User: The binder covers a mostly helical surface of SlyX from an unclassified Pseudomonas, a strip of leucines and other nonpolar residues edged by charged ones.

The target is: MNTPAAVATPAELSAADQQRVIDELDRLLADIAHLLQRFEDYGLQAQLKDDYLALHELQAKALLQRQAHALPAAPAQQKLSIGPYQ

The starting minibinder, 94 residues long, is: SRIRRRLRRLRREIRRAFRAIRIAYREVRAAREAVPPDSPEAIRLDMALDALEIIGRGIRIARVTRDLARRYDEEGSPLAEEYLRISARFLLAV

Co-folded model of the target and the binder:
């Protein structure tokens, strides 16, 4: 009996793994937003400036990767239209 | 191959990074338990724990993208190189 649904295609396995990347990026973005709010609540942006800027840089990288994975029409994650640095 | 060498190097670097943050997390948590819960030290230690969780998540993303690169390489897909690059970027970012 040919079952209708159990056979995963290579594309389905890739999509599941890509979704895992998206889920991790969303959790990372939430954690960064929470810590940035703590910096701002305690007014530590100047005192711990290098750490604060590093969090913003990581947030930008994570957001760009998240957006690249969210594009529906093509494998655009390899075609970010951003310059060499963010 | 060149890709397989890069995959092995990334795996070793990812393992080393996880070990380092596990040790750091344990040490910061121990220090946090040793101070009053509302002290200025506790605030800084709580923020340090948050930062270590962020670093750990970044390393986890590097692991997931390296695993994806490995699977694409097994399939002969050109996306293997792209995901190797993503993995290396996140590992260096943290």
């Amino acid at each position: 009996m040919n079952t209708p649904a159990a056979v995963a295609t290579p594309a389905e396995l890739s999509a599941a793994d890509q979704q895992r990347v998206i889920d991790e990026l969303d959790r990372l973005l939430a954690d960064i937003a929470h810590l940035l709010q703590r910096f701002e609540d305690y007014g530590l942006q100047a005192q711990l400036k290098d750490d604060y800027l590093a969090l913003h840089e990581l947030q930008a990288k994570a957001l760009l990767q998240r957006q690249a994975h969210a594009l529906p029409a093509a494998p655009a994650q390899q075609k970010l239209s951003i310059g060499p640095y963010q | 191959s060149r890709i397989r060498r890069r995959l092995r190097r990334l795996r070793r670097e990812i393992r080393r990074a996880f070990r380092a943050i596990r040790i750091a997390y344990r040490e910061v948590r121990a220090a946090r338990e040793a101070v009053p819960p509302d002290s200025p030290e506790a605030i800084r230690l709580d923020m340090a724990l948050d930062a270590l969780e962020i670093i750990g998540r970044g390393i986890r993303i590097a692991r997931v993208t390296r695993d994806l690169a490995r699977r694409y390489d097994e399939e002969g897909s050109p996306l293997a190189e792209e995901y190797l690059r993503i993995s290396a970027r996140f590992l260096l970012a943290v």

How should I read the results?

Expert: Structures and binding effects alike are computed estimates that only experiments could confirm. Substitutions are always in the binder, mostly in its second helix, with positions 82 to 93 in the third. Each candidate is built on the running best and compared with it.

User: What comes of E to R at positions 53 and 82, with A to L at 93? Neither glutamate has a steady contact, and A93 grazes target L58 and K61.

Expert: This is a better predicted binder, and it becomes the running best. R53 lies against target D31, R82 brushes target A68, and L93 settles onto L58 and K61. Charge complementarity and fuller nonpolar contact may both help.

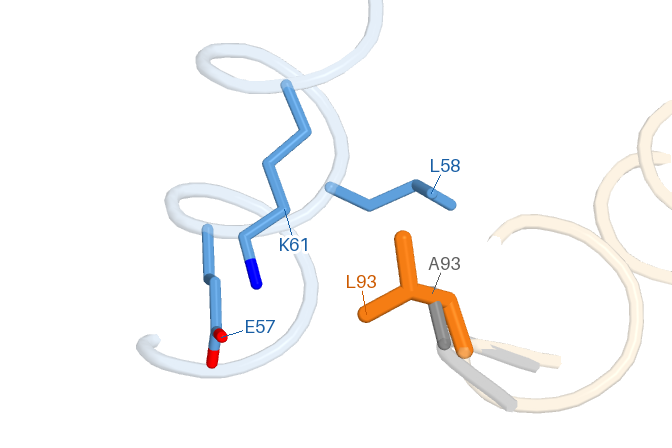
A to L at position 93 beside target E57, L58 and K61, with the old side chain gray, the new one orange and target residues blue. Throughout, dashed lines are the polar contacts of just the one model drawn; the description keeps to bonds found in a majority of the models.

User: What about D to Y at 46, R to A at 57 and V to I at 64? D46 has a backbone hydrogen bond with target R38, R57 lies along target R27 and L28, and V64 meets target R20.

Expert: Predicted affinity falls sharply. I64 adds contacts with target V21 and E24, but Y46 has no steady partner and A57 keeps only L28. The losses seem to outweigh any relief from separating two arginines.

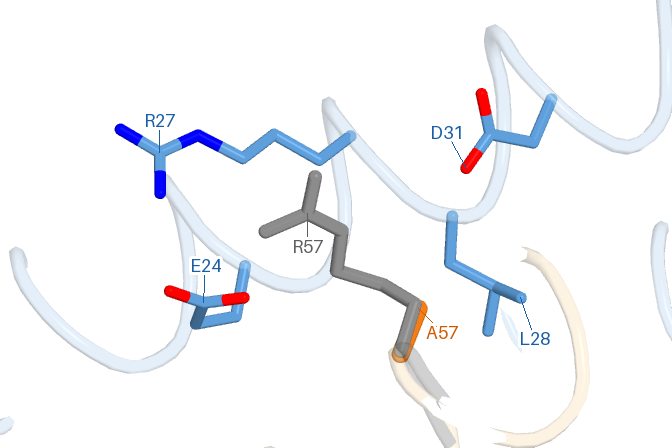
R to A at position 57, with target E24, R27, L28 and D31.

User: And I to P at 43 with R to K at 82? I43 rests on target Y42, and R82 just reaches target A68.

Expert: The candidate ranks lower. P43 still meets Y42, while K82 has no steady contact. Proline may strain the helix, though the contacts alone say little about the drop.

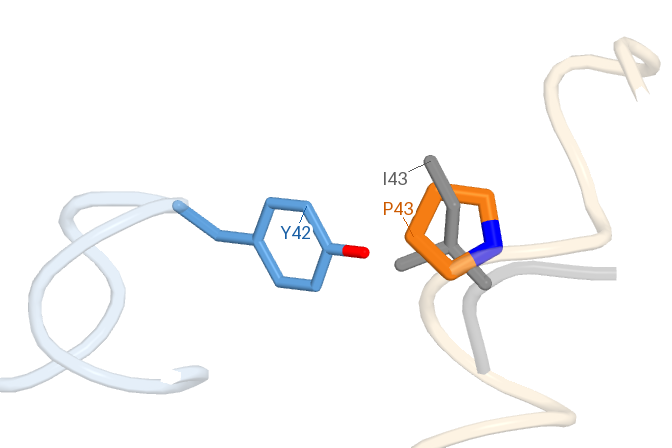
I to P at position 43, with target Y42.

User: Take A to E at 51, R to P at 60 and I to A at 61. A51 skims target L35, R60 meets target E24, and I61 covers target E24, L25 and L28.

Expert: Predicted binding is much weaker. E51 sits near the like charge of target D51, P60 still meets E24, and A61 only grazes it, leaving both leucines. Repulsion, a mid-helix proline and lost nonpolar contact could each contribute.

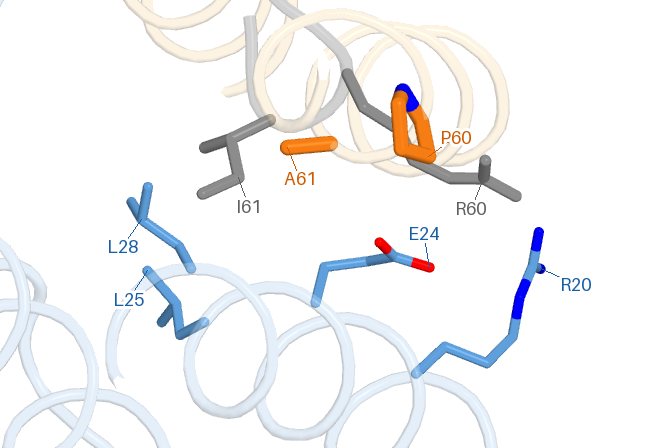
I to A at position 61 and R to P at 60, with target R20, E24, L25 and L28.

User: How about V to A at 64 and L to M at 93? V64 touches target R20, and L93 touches target L58 and K61.

Expert: The pair is predicted to impair binding. M93 keeps both partners, but A64 scarcely reaches target R20 and V21, and the binder shifts on the target. Alanine may be too small here, although methionine could share the blame.

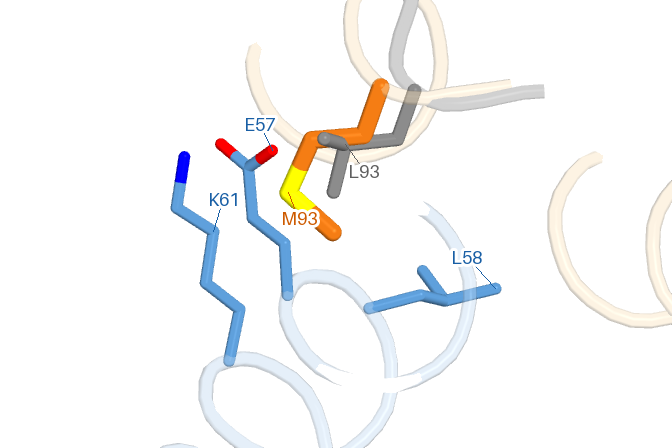
L to M at position 93, with target E57, L58 and K61.

User: Consider I to A at 43, Y to W at 72 and F to L at 90. I43 sits on target Y42, Y72 brushes target S14, and F90 contacts target L25 and Q65.

Expert: It ranks far lower. The binder cannot be placed reliably, so there are no new contacts to interpret. Shrinking two nonpolar contact residues is one possible cause.

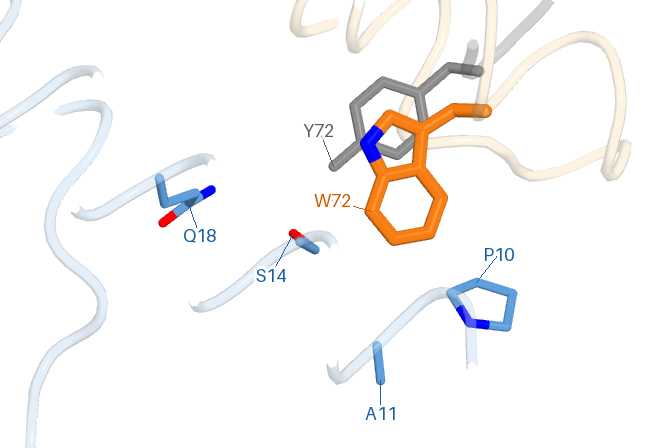
Y to W at position 72, with target P10, A11, S14 and Q18.

User: What happens with V to E at 64 and Y to T at 83? V64 leans on target R20, while Y83 lies against target H69 and hydrogen-bonds to it.

Expert: That makes a much poorer predicted binder. E64 brings a negative charge near target E24, and T83 has no steady contact. Repulsion and threonine's short reach are both plausible costs.

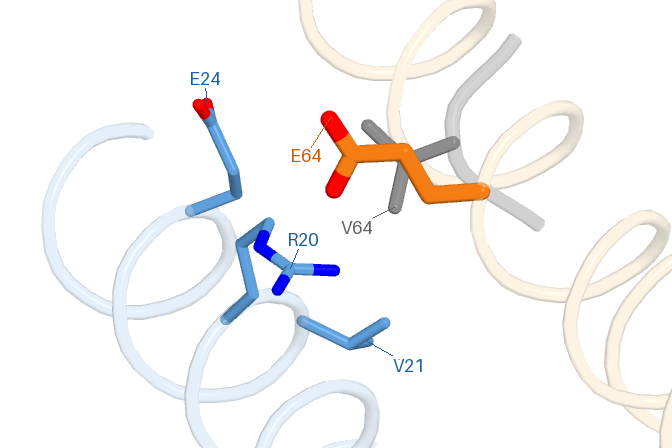
V to E at position 64, with target R20, V21 and E24.

User: And D to T at 50 with I to E at 86? D50 touches target L35 and forms a salt bridge with target R38, and I86 contacts target Q65.

Expert: Predicted affinity falls a long way. Neutral T50 keeps L35 but has no salt bridge. E86 hydrogen-bonds to target H69 while binder Y83 loses that bond, so the new interaction may merely displace an old one.

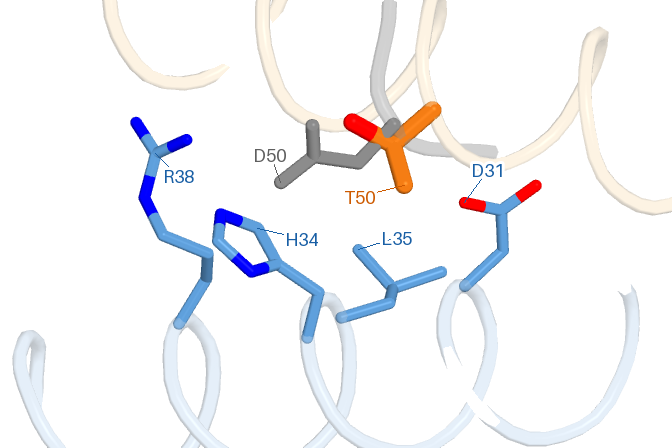
D to T at position 50, with target D31, H34, L35 and R38.

User: What about A to G at 51 and I to L at 61? A51 has slight contact with target L35, and I61 spans target E24, L25 and L28.

Expert: Predicted binding is stronger, so both substitutions join the running best. Each keeps the same partners, and binder I86 loosens from target Q65, which leaves the gain unexplained by contacts. Leucine's different branching might fit better, but its effect is not separated from glycine's.

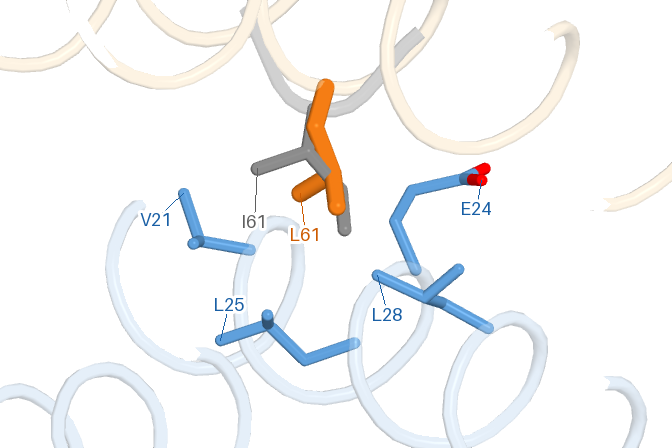
I to L at position 61, with target V21, E24, L25 and L28.

User: Take R to K at 53, R to W at 71 and I to L at 86. R53 lies on target D31, R71 forms a salt bridge with target D17, and I86 now only grazes target Q65.

Expert: This is a poorer predicted binder. L86 meets Q65 more fully, but K53 hardly reaches D31, W71 has no steady partner, and binder L61 loses target L28. Loosening the hold on two aspartates probably matters.

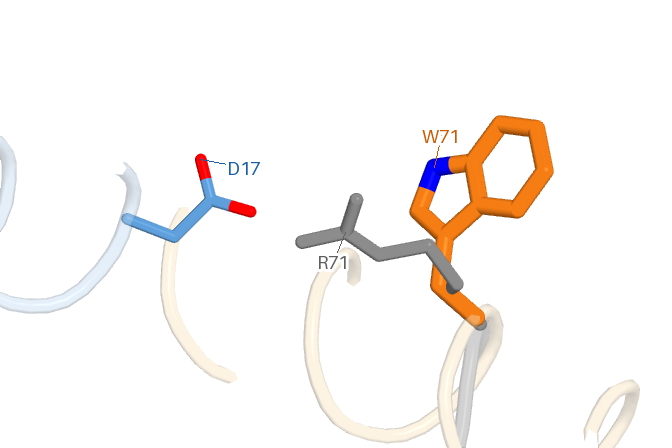
R to W at position 71, with target D17.

User: How does M to Y at 47 fare with F to I at 90? M47 nestles among target L35, R38, F39 and L44, and F90 touches target L25 and Q65.

Expert: They are predicted to impair binding severely. Y47 keeps L35 and F39, reaches target L48 and hydrogen-bonds to target D51. I90 has no steady contact, and binder L61 and L93 lose partners too. A rigid ring at 47 or a shorter side chain at 90 may unsettle the wider fit.

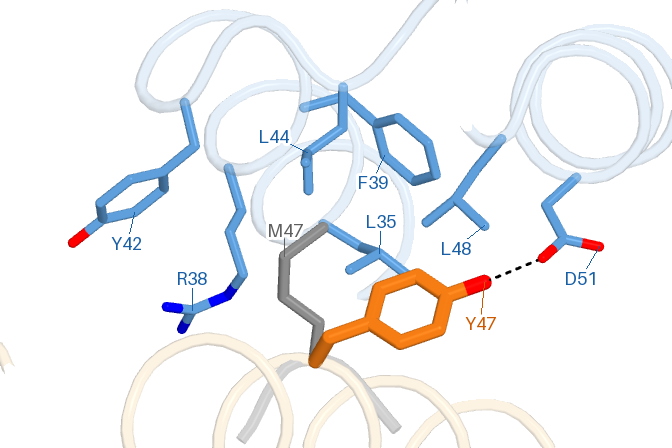
M to Y at position 47, with target L35, R38, F39, Y42, L44, L48 and D51.

User: And V to L at 64 with R to N at 66? V64 meets target R20, and R66 has no steady contact.

Expert: Predicted affinity is about unchanged, and the running best stays. L64 adds target V21, while N66 also lacks a partner. There seems to be room for leucine, with no clear benefit.

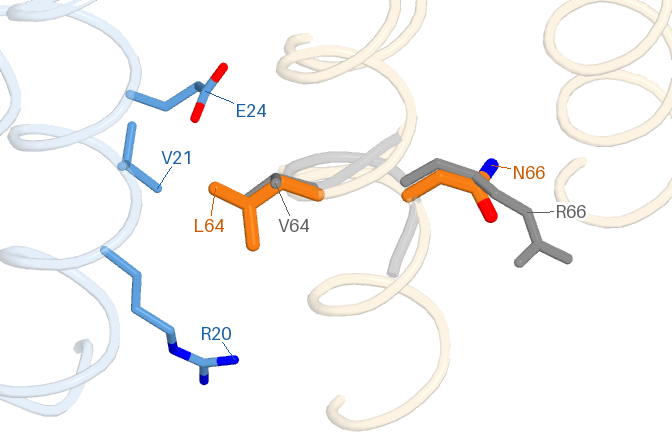
V to L at position 64 and R to N at 66, with target R20, V21 and E24.

User: Consider I to L at 54 and L to K at 68. I54 contacts target D31, I32 and L35, and L68 rests against target D17.

Expert: The candidate ranks much lower. L54 trades L35 for target L28, and K68 touches D17 without a salt bridge. Binder R53 loses D31, and binder Y83 loses its hydrogen bond to target H69. Isoleucine's shape may matter at 54, though lysine could also be responsible.

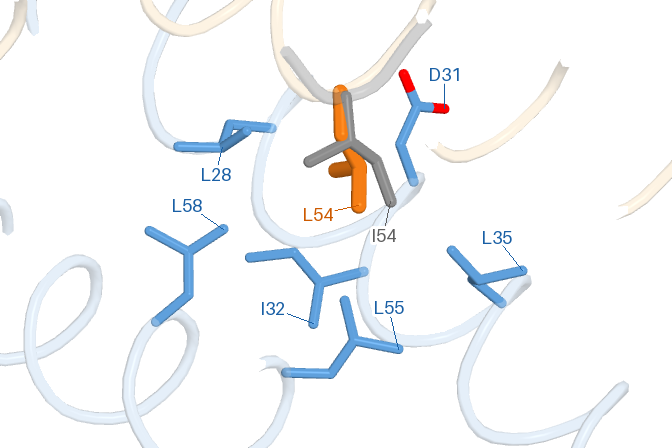
I to L at position 54, with target L28, D31, I32, L35, L55 and L58.

User: What if V to L at 64 comes with R to Q at 89? V64 touches target R20, and R89 has no steady partner.

Expert: It ranks about level and is not carried forward. L64 again adds target V21, Q89 makes no steady contact, and binder R60 loses target E24. This supports the idea that 64 tolerates leucine.

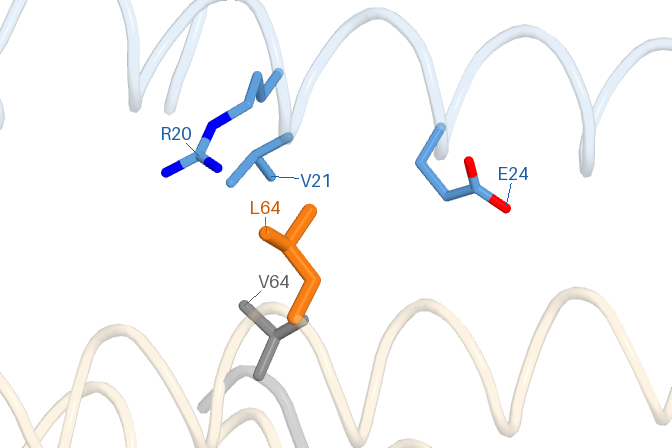
V to L at position 64, with target R20, V21 and E24.

User: And R to L at 60 with D to H at 67? R60 lies against target E24, and D67 brushes target R20.

Expert: Predicted binding is weaker. L60 still meets E24, and H67 has no steady contact. Both substitutions remove a charge opposite to its target neighbor's, so some attraction may be lost even without salt bridges.

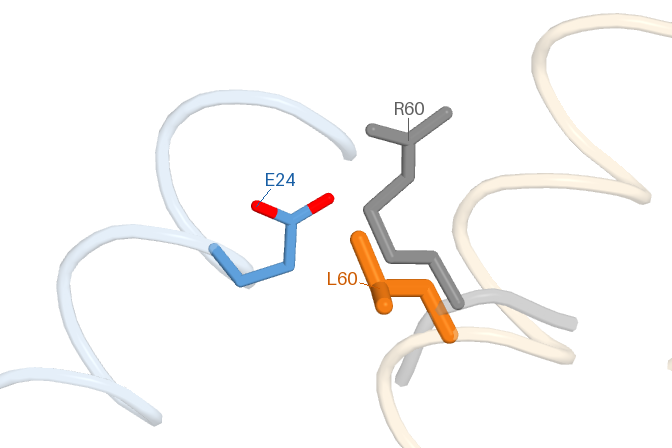
R to L at position 60, with target E24.

User: What about D to A at 50 and L to Y at 61? D50 now contacts only target L35, and L61 covers target E24, L25 and L28.

Expert: Predicted affinity falls. A50 keeps L35. Y61 keeps L25, but leaves E24 and L28 for target V21 and Q65, hydrogen-bonding to Q65. Binder F90 moves from L25 to L28, suggesting that the ring crowds this patch. Losing the charge at 50 may also cost something.

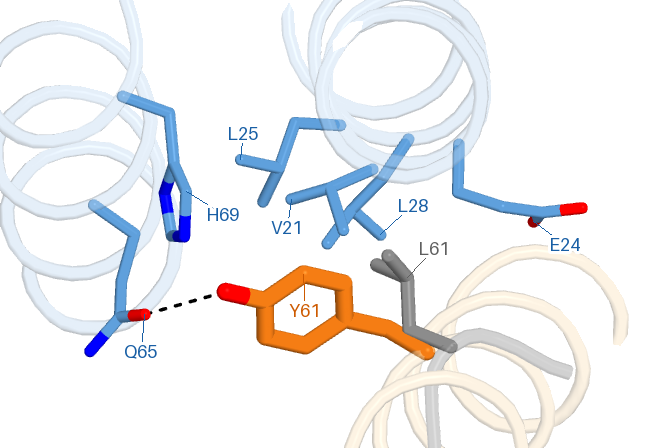
L to Y at position 61, with target V21, E24, L25, L28, Q65 and H69.

User: Which design is best overall?

Expert: It carries E to R at 53 and 82, A to L at 93, A to G at 51 and I to L at 61. It ranks far higher than the start, and its interface is predicted with confidence.

Its sequence is: SRIRRRLRRLRREIRRAFRAIRIAYREVRAAREAVPPDSPEAIRLDMALDGLRIIGRGIRLARVTRDLARRYDEEGSPLAERYLRISARFLLLV

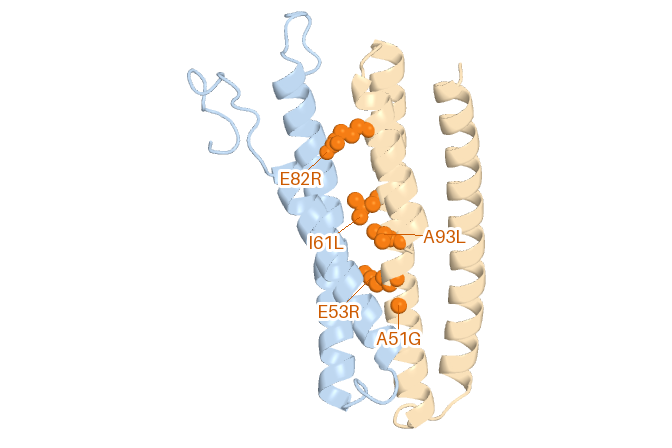
The whole final complex, with the target pale blue, the binder pale orange and side chains that differ from the start as orange spheres.

User: So what does this target want from a binder?

Expert: Substitutions come in groups, so single-position preferences are inferences. The predictions favor nonpolar side chains along the target's strip from L25 to Y42: binder I43, flexible M47, branched I54 and L61, and aromatic F90. Binder L93 extends that cover to target L58, and valine or leucine suits 64.

Along the edges, they favor arginines at 53 and 57 by target D31, at 60 by target E24 and at 71 by target D17. They also favor keeping binder D50 near target R38, and binder Y83 for its hydrogen bond to target H69.

They disfavor prolines in the second helix, glutamate at 51 or 64 beside target acids, shrinking the nonpolar contact residues, and tyrosine at 47 or 61, even when it brings a new hydrogen bond.